The target is a carrier domain-containing protein from Alphaproteobacteria, possibly just one domain of it: MSDIDKGLLEIIKGHAIGLTGEPTRETPIADLGIDSFSIVEIIYEVEEKLGVEVPFNANENPLGNMKTVGDLIDAVKKLAGKE

The starting design is a 126-residue nanobody: QVQLVESGGGLVQPGGSLRLSCAASGFTFEDYEHLSLGWFRQAPGQGLEAVAAIEVADGETYYADSVKGRFTISRDNSKNTLYLQMNSLRAEDTAVYYCAANIIEGEDDPVWNFYWGQGTLVTVSS

Predicted structure:
């Protein structure tokens, strides 16, 4: 697990509500207890920590087909150009 | 192809009003049981702030404390458009405003799809 992946996992953990353990890549997003607005806050925190700007209105589905924390991490890394 | 396009931003005096629009394409508001629509804003040098949201299925709305009583979120399903009516504007409301949609499909294994637009600038200044 890369240092970037660990950092993203810690950011996501910081937004979870009532989670009793460490989230893993396999943790369902639904288990985090977050709302749709938390996704935006997570993206902002990633931008600030990585010093990148996330493009808006991209041709690709930027945060699509996400089920797990791993999916969210991978989507955010792609947006930030850190795949 | 889901797209969200914001409009209606501009320069306005403190105490003034603006109405923002967000035209959606590539889906309709009636297509999904779990659709959340919302407005987010980012002022220069600030974090992203959730402003208002609406759950399309039941019409339930949510507002940030900083905008309650001044801003009203609404939508028109026949025009596939989300609105934000902003009244009693203050200098602190100056920001780029983004429209967003979150589509969650499935009951046992939910799939999240989150989209946003390019933003529209609102400047509140004398």
């Amino acid at each position: 697990m890369s240092d970037i992946d660990k950092g993203l996992l810690e950011i996501i953990k910081g937004h979870a509500i009532g989670l009793t353990g460490e989230p893993t890549r396999e943790t369902p997003i639904a288990d985090l207890g977050i709302d749709s607005f938390s996704i935006v806050e997570i993206i902002y925190e990633v931008e600030e920590k990585l010093g990148v700007e996330v493009p808006f209105n991209a041709n690709e589905n930027p945060l699509g087909n996400m089920k797990t924390v791993g999916d969210l991490i991978d989507a955010v890394k792609k947006l930030a150009g850190k795949e | 192809q889901v797209q969200l396009v914001e409009s209606g931003g501009g320069l306005v005096q403190p105490g003034g009003s603006l109405r923002l629009s967000c035209a959606a394409s590539g889906f309709t508001f009636e297509d999904y049981e779990h659709l959340s629509l919302g407005w987010f804003r980012q002022a220069p040098g600030q974090g992203l702030e959730a402003v208002a949201a609406i759950e399309v299925a039941d019409g339930e709305t949510y507002y940030a404390d900083s905008v309650k009583g001044r801003f009203t979120i609404s939508r028109d399903n026949s025009k596939n458009t989300l609105y934000l009516q902003m009244n009693s504007l203050r200098a602190e409301d100056t920001a780029v405003y983004y429209c967003a949609a979150n589509i969650i499909e499935g009951e046992d294994d939910p799939v999240w799809n989150f989209y946003w637009g390019q933003g529209t600038l609102v400047t509140v200044s004398s």

All structures and outcomes here come from computational prediction, with no laboratory measurement. Numbering is sequential along each chain and follows no antibody scheme.

The nanobody binds through CDR3 and the neighbouring framework. Its Trp112 forms backbone hydrogen bonds with target Asn65 and Met66, and its Phe114 does so with target Leu63, while both rings rest against target Ile39. Binder Asp109 forms a salt bridge with target Lys67. Binder Phe40, Leu48, Ala50 and Ala53 cover the target's helical Phe37 and Val40, and binder Tyr98 and Trp116 meet target Phe56.

## Variant 1: D109Y, V111F, F114I

With D109Y, V111F and F114I, predicted affinity decreases sharply from the start. Tyr109 gives up the salt bridge to target Lys67, and Ile114 no longer reaches target Ser36 or Val40, while Phe111 keeps valine's partners. Either loss could contribute.

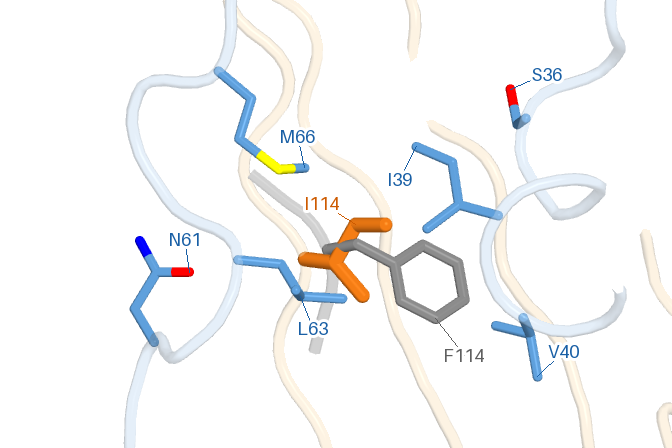
F114I near target Ser36, Ile39, Val40 and Leu63, with the old side chain gray, the new one orange and target residues blue. The close-ups each come from a single predicted structure, whose polar contacts are dashed; some don't hold up in repeat predictions, and the text doesn't count them.

## Variant 2: S36G, D109Y, N113R

Combining S36G, D109Y and N113R sends computed binding far down. No reliable pose emerges, so the new contacts are unknown. Removing an acid and adding arginine may be unfavourable near the target loop bearing Lys67.

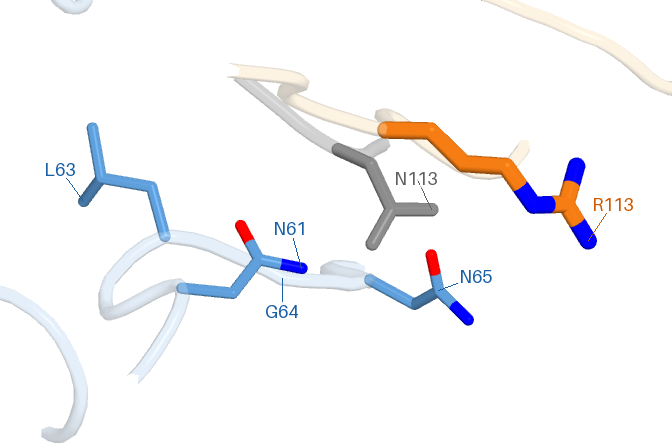
N113R beside target Gly64 and Asn65.

## Variant 3: N113T, F114Y, Y115W

After N113T, F114Y and Y115W, the modelled interface deteriorates greatly. Tyr114 hydrogen-bonds to the backbone of target Ser36 but loses the backbone bond to target Leu63, and binder Trp112 loses its own to target Asn65. Thr113 still bonds to that asparagine, and Trp115 stays on target Asn61. The added hydroxyl may pull CDR3 out of alignment.

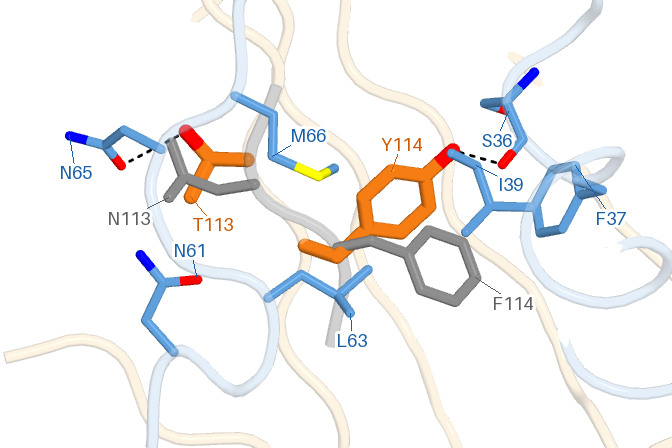
F114Y and N113T with target Ser36, Leu63 and Asn65.

## Variant 4: A53V, V111L, N113L

The edits A53V, V111L and N113L are expected to hurt badly, and the complex cannot be placed with confidence. Leucine cannot reproduce the side-chain hydrogen bond from binder Asn113 to target Asn65, and Val53 might crowd target Phe37.

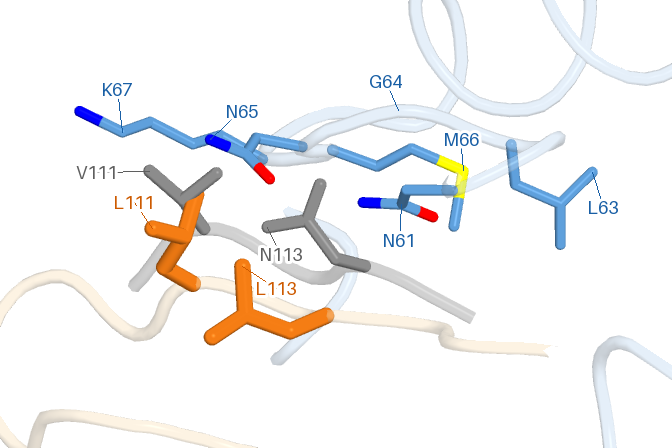
V111L and N113L along target Gly64, Asn65 and Lys67.

## Variant 5: Y115S

With Y115S alone, predicted affinity decreases. Tyrosine lies against target Asn61, whereas serine finds no lasting partner. Binder Trp116 also trades packing on target Leu63 for a hydrogen bond to the backbone of target Pro62. The tyrosine ring probably helps seat this end of CDR3.

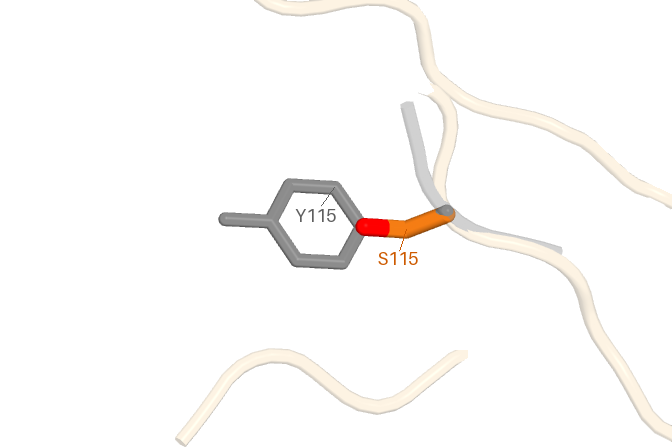
Y115S, with the old binder laid onto the new pose and no target residue close enough to draw.

## Variant 6: S36D

The single edit S36D makes computed binding go up. The binder's serine only grazes the target's own Ser36, while aspartate packs against it and forms a hydrogen bond. A carboxylate reaches farther and is a good acceptor, which plausibly explains the gain. S36D is carried forward.

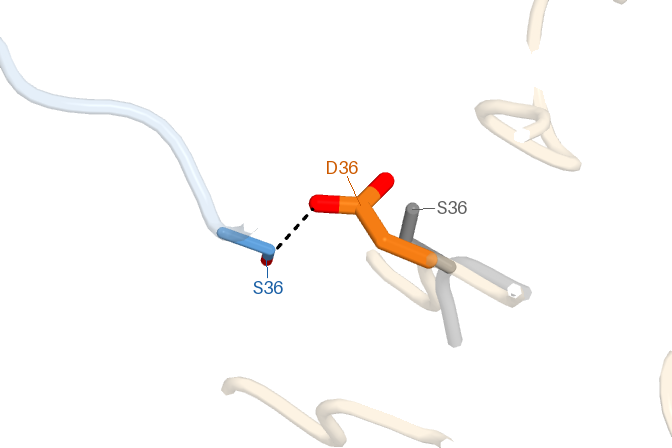
Binder edit S36D facing target Ser36.

## Variant 7: N102L, E105R, W112Y

When N102L, E105R and W112Y are added, the modelled interface improves. Leu102 gives up a hydrogen bond but packs against target Asp35 as well as Ser36. Tyr112 covers less of the target than tryptophan, yet retains target Ile29 and Met66, adds Ala30 and preserves the backbone pairing. Arg105 has no stable contact. The smaller ring and the leucine may fit better together, though no edit is isolated. All three are kept.

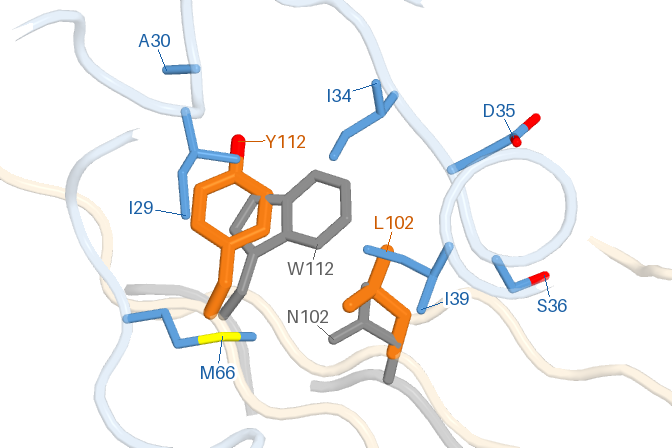
W112Y and N102L among target Ile29, Ala30, Asp35, Ser36 and Met66.

## Variant 8: Y32P, L35H, I104V

Y32P, L35H and I104V leave predicted affinity about level with the best design so far. His35 newly touches target Asp35, while binder positions 32 and 104 remain without steady partners. The edits are not retained.

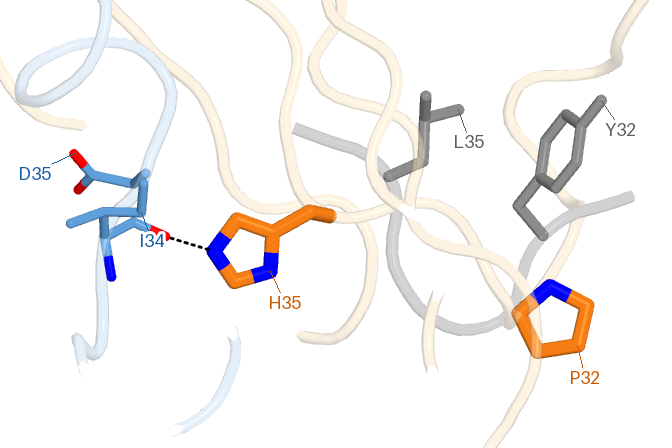
L35H and Y32P with target Ile34 and Asp35.

## Variant 9: H34L, L35H, E55I

With H34L, L35H and E55I, predicted affinity increases. His35 and Ile55 both settle against target Asp35, and binder Asp36 no longer sits close to that like charge, as it has since variant 7. Leu34 makes no lasting contact. Since L35H brings no net gain in variant 8, removing the binder's Glu55 near an acidic target residue is a plausible, unproven cause. All three edits join the best design so far.

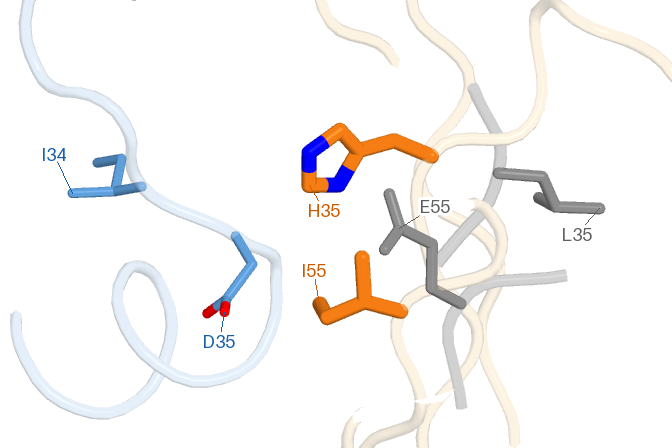
L35H and E55I beside target Ile34 and Asp35.

## Variant 10: D109G, Y112K, F114I

Under D109G, Y112K and F114I, computed binding goes down steeply, leaving no trustworthy pose. The edits remove the acid paired with target Lys67 and the rings lying on target Met66 and Leu63, probably stripping CDR3 of its anchors.

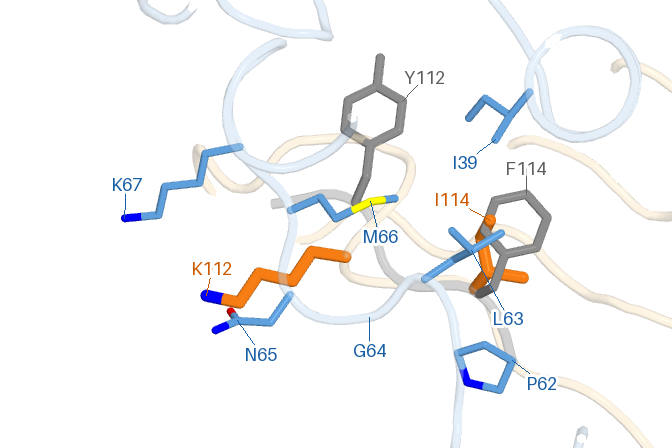
Y112K and F114I laid onto the earlier design's pose, near target Ile39, Leu63 and Met66.

## Variant 11: D108E

D108E is expected to make little difference. Neither acid holds a contact with the target, and the charge is unchanged. The binder keeps Asp108.

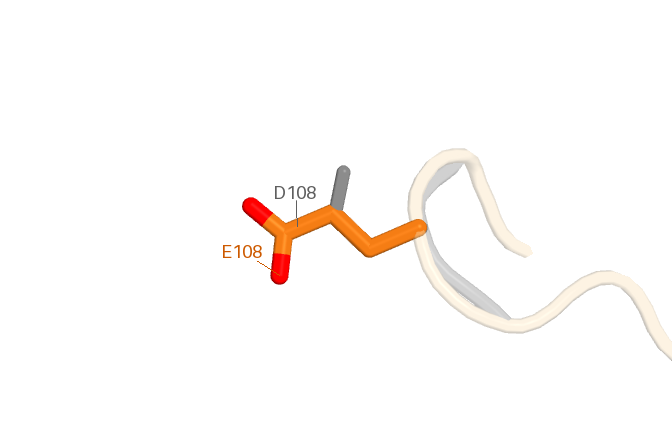
D108E, with no target residue near enough to show.

## Variant 12: D36M, A53I, Y112T

D36M, A53I and Y112T together cause a large decrease in predicted affinity. The binder's placement is uncertain, so explanations are tentative. Methionine lacks the carboxylate that suits target Ser36, isoleucine adds bulk by target Phe37, and threonine is much shorter than tyrosine.

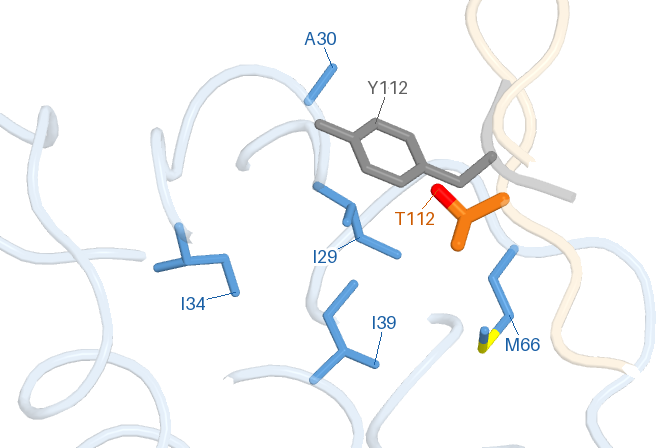
Y112T near target Ile29, Ala30 and Met66.

## Variant 13: Y32E, E60I, R105E

After Y32E, E60I and R105E, computed binding is essentially unchanged, and the edits are dropped. None of these positions steadily touches the target before or after. The tolerated return to Glu105 suggests that variant 7 owes its gain to the other edits.

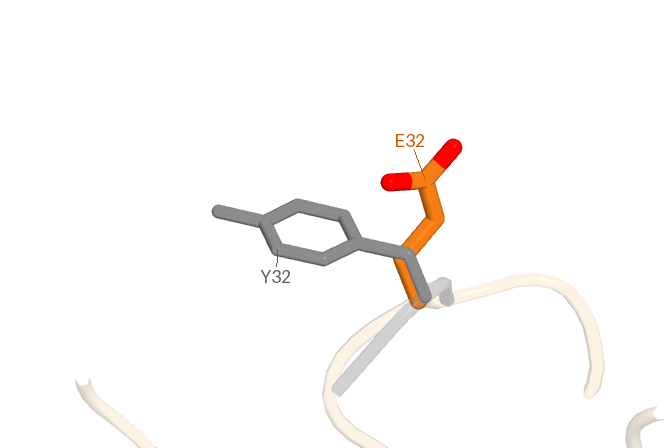
Y32E, with no target residue within drawing range.

## Variant 14: D36L, L102I, F114W

With D36L, L102I and F114W, the modelled interface deteriorates severely and no dependable pose remains. Leu36 cannot offer side-chain hydrogen bonds to target Ser36. Trp114 may be too large for the space by target Ile39 and Leu63, and the part played by Ile102 is unclear.

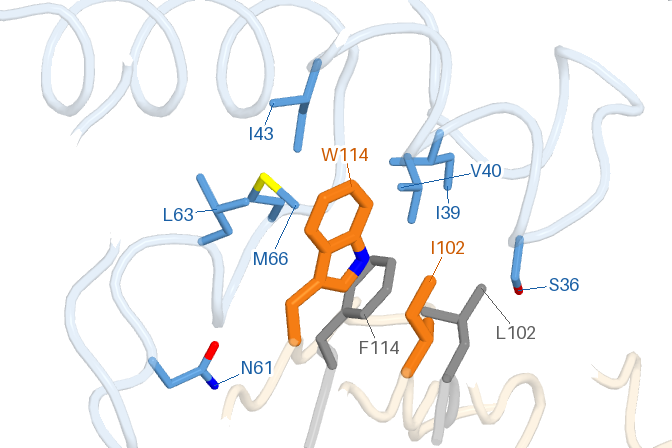
F114W and L102I with target Ser36, Ile39 and Leu63.

## Variant 15: D36Y, A53I, Y112T

The set D36Y, A53I and Y112T is expected to hurt greatly. Tyr36 lies on target Gly33 and Ile34, abandoning the hydrogen bonds to target Ser36. Thr112 loses packing on target Ala30 and Met66 and the backbone bond to Asn65. Ile53 adds a contact with target Ile34, but binder His35 and Ile55 leave target Asp35.

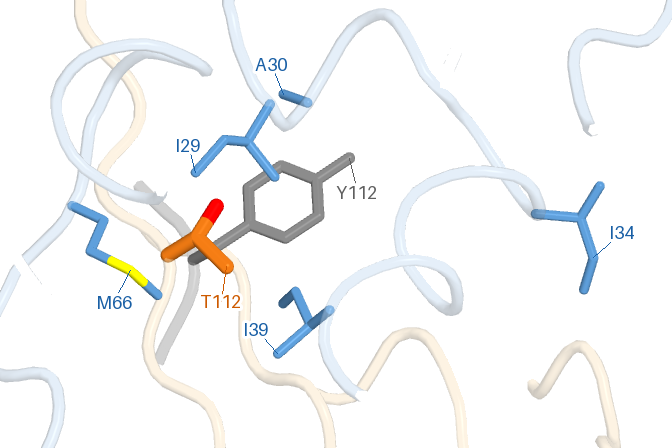
Y112T amid target Ile29, Ala30, Ile34 and Met66.

## Variant 16: L102N, R105E, Y112M

L102N, R105E and Y112M bring computed binding far down. Asn102 only brushes the target, and Glu105 has no steady partner. Met112 reaches target Ile39 but loses target Ala30 and the backbone bond to Asn65. Since Asn102 and Glu105 work earlier alongside Trp112, the flexible methionine is the likeliest cause.

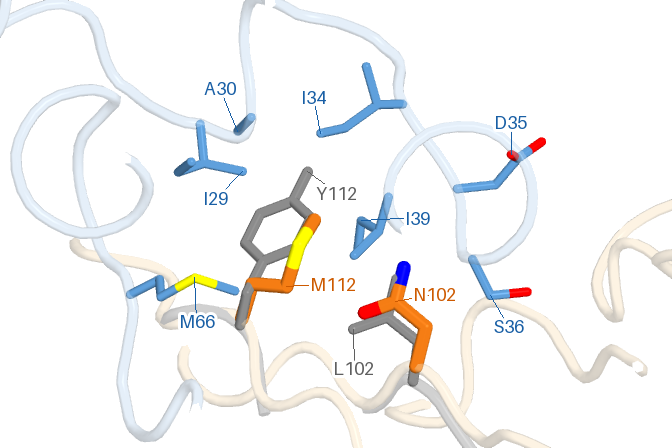
Y112M and L102N near target Ala30, Asp35, Ile39 and Met66.

## Variant 17: F114N

On its own, F114N makes predicted affinity decrease sharply. Asn114 hydrogen-bonds to target Ser36 and still touches Ile39, but loses both packing and backbone bonding with target Leu63. Binder Tyr112 also loses its backbone bond to target Asn65. The phenyl ring appears to hold the loops together in a way a small polar side chain cannot.

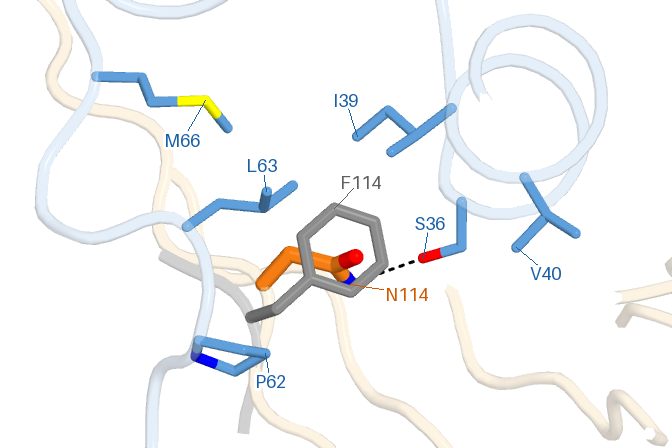
F114N among target Ser36, Ile39 and Leu63.

## Variant 18: D36R, A53K, N113L

Introducing D36R, A53K and N113L is expected to hurt severely, and yields no convincing pose. Long cationic side chains may not fit by target Ser36 and Phe37, and Leu113 lacks the amide that bonds to the backbone of target Asn65.

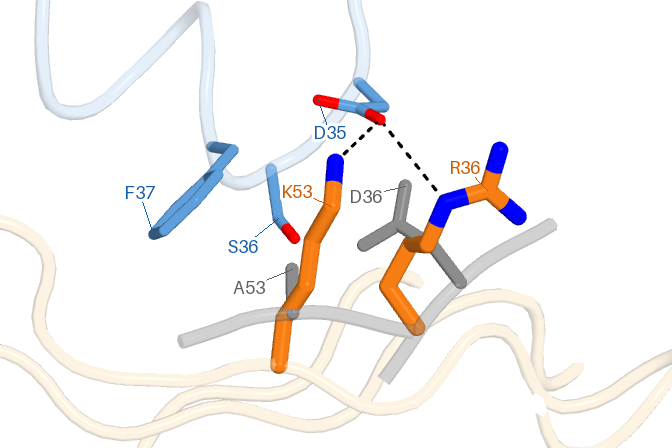
D36R and A53K with target Asp35, Ser36 and Phe37.

## Variant 19: Y62R, Y112H, N113L

With Y62R, Y112H and N113L, the modelled interface deteriorates. Arg62 stays on target Phe37 and gains a salt bridge to target Asp35 and a hydrogen bond to Ser38. However, His112 and Leu113 both lose hydrogen bonds to the backbone of target Asn65, which may outweigh those gains.

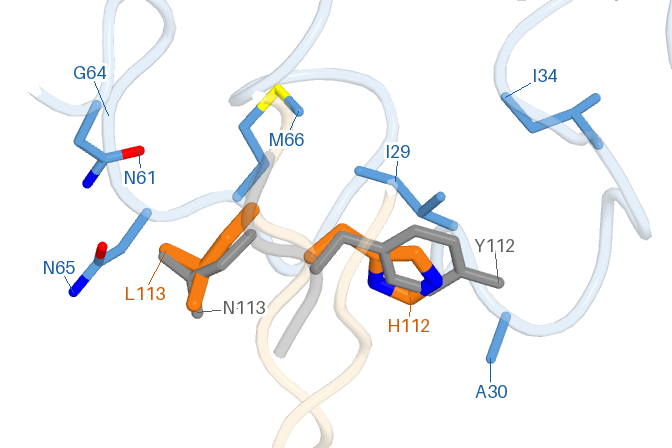
Y112H and N113L beside target Ala30, Gly64, Asn65 and Met66.

## The final design

The overall best is variant 9, which carries H34L, L35H, S36D, E55I, N102L, E105R and W112Y. Its interface is confidently modelled, and its predicted binding is far better than the starting design's.

Final sequence: QVQLVESGGGLVQPGGSLRLSCAASGFTFEDYELHDLGWFRQAPGQGLEAVAAIIVADGETYYADSVKGRFTISRDNSKNTLYLQMNSLRAEDTAVYYCAALIIRGEDDPVYNFYWGQGTLVTVSS

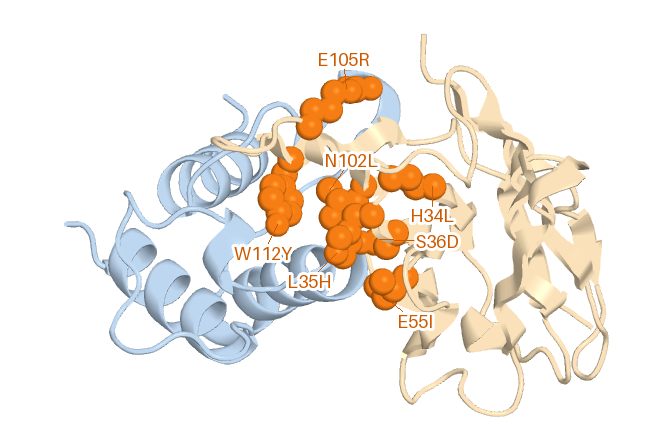
The whole final complex, with the target pale blue, the binder pale orange and side chains that differ from the start as orange spheres.

## What this target wants

The predictions favor a CDR3 whose backbone pairs with the target loop from Leu63 to Met66. On the binder, that means phenylalanine at 114, tyrosine or tryptophan at 112, and asparagine at 113, with Tyr115 retained and Asp109 facing target Lys67. Around target Asp35 and Ser36, they favor a hydrogen-bond acceptor, Asp36, among the binder's uncharged His35, Ile55 and Leu102. Small binder residues at 50 and 53 accommodate target Phe37, while the unedited framework residues Phe40, Leu48, Tyr98 and Trp116 cover target Val40 and Phe56.

The clearest thing to avoid is a small polar residue at binder position 114. Bulk at 36 or 53, smaller or flexible side chains at 112, and replacement of Asp109 or Asn113 also accompany poorer predicted binding, although only in combined edits. Wherever the backbone bond from binder position 112 to target Asn65 is seen to break, new contacts elsewhere fail to rescue computed binding.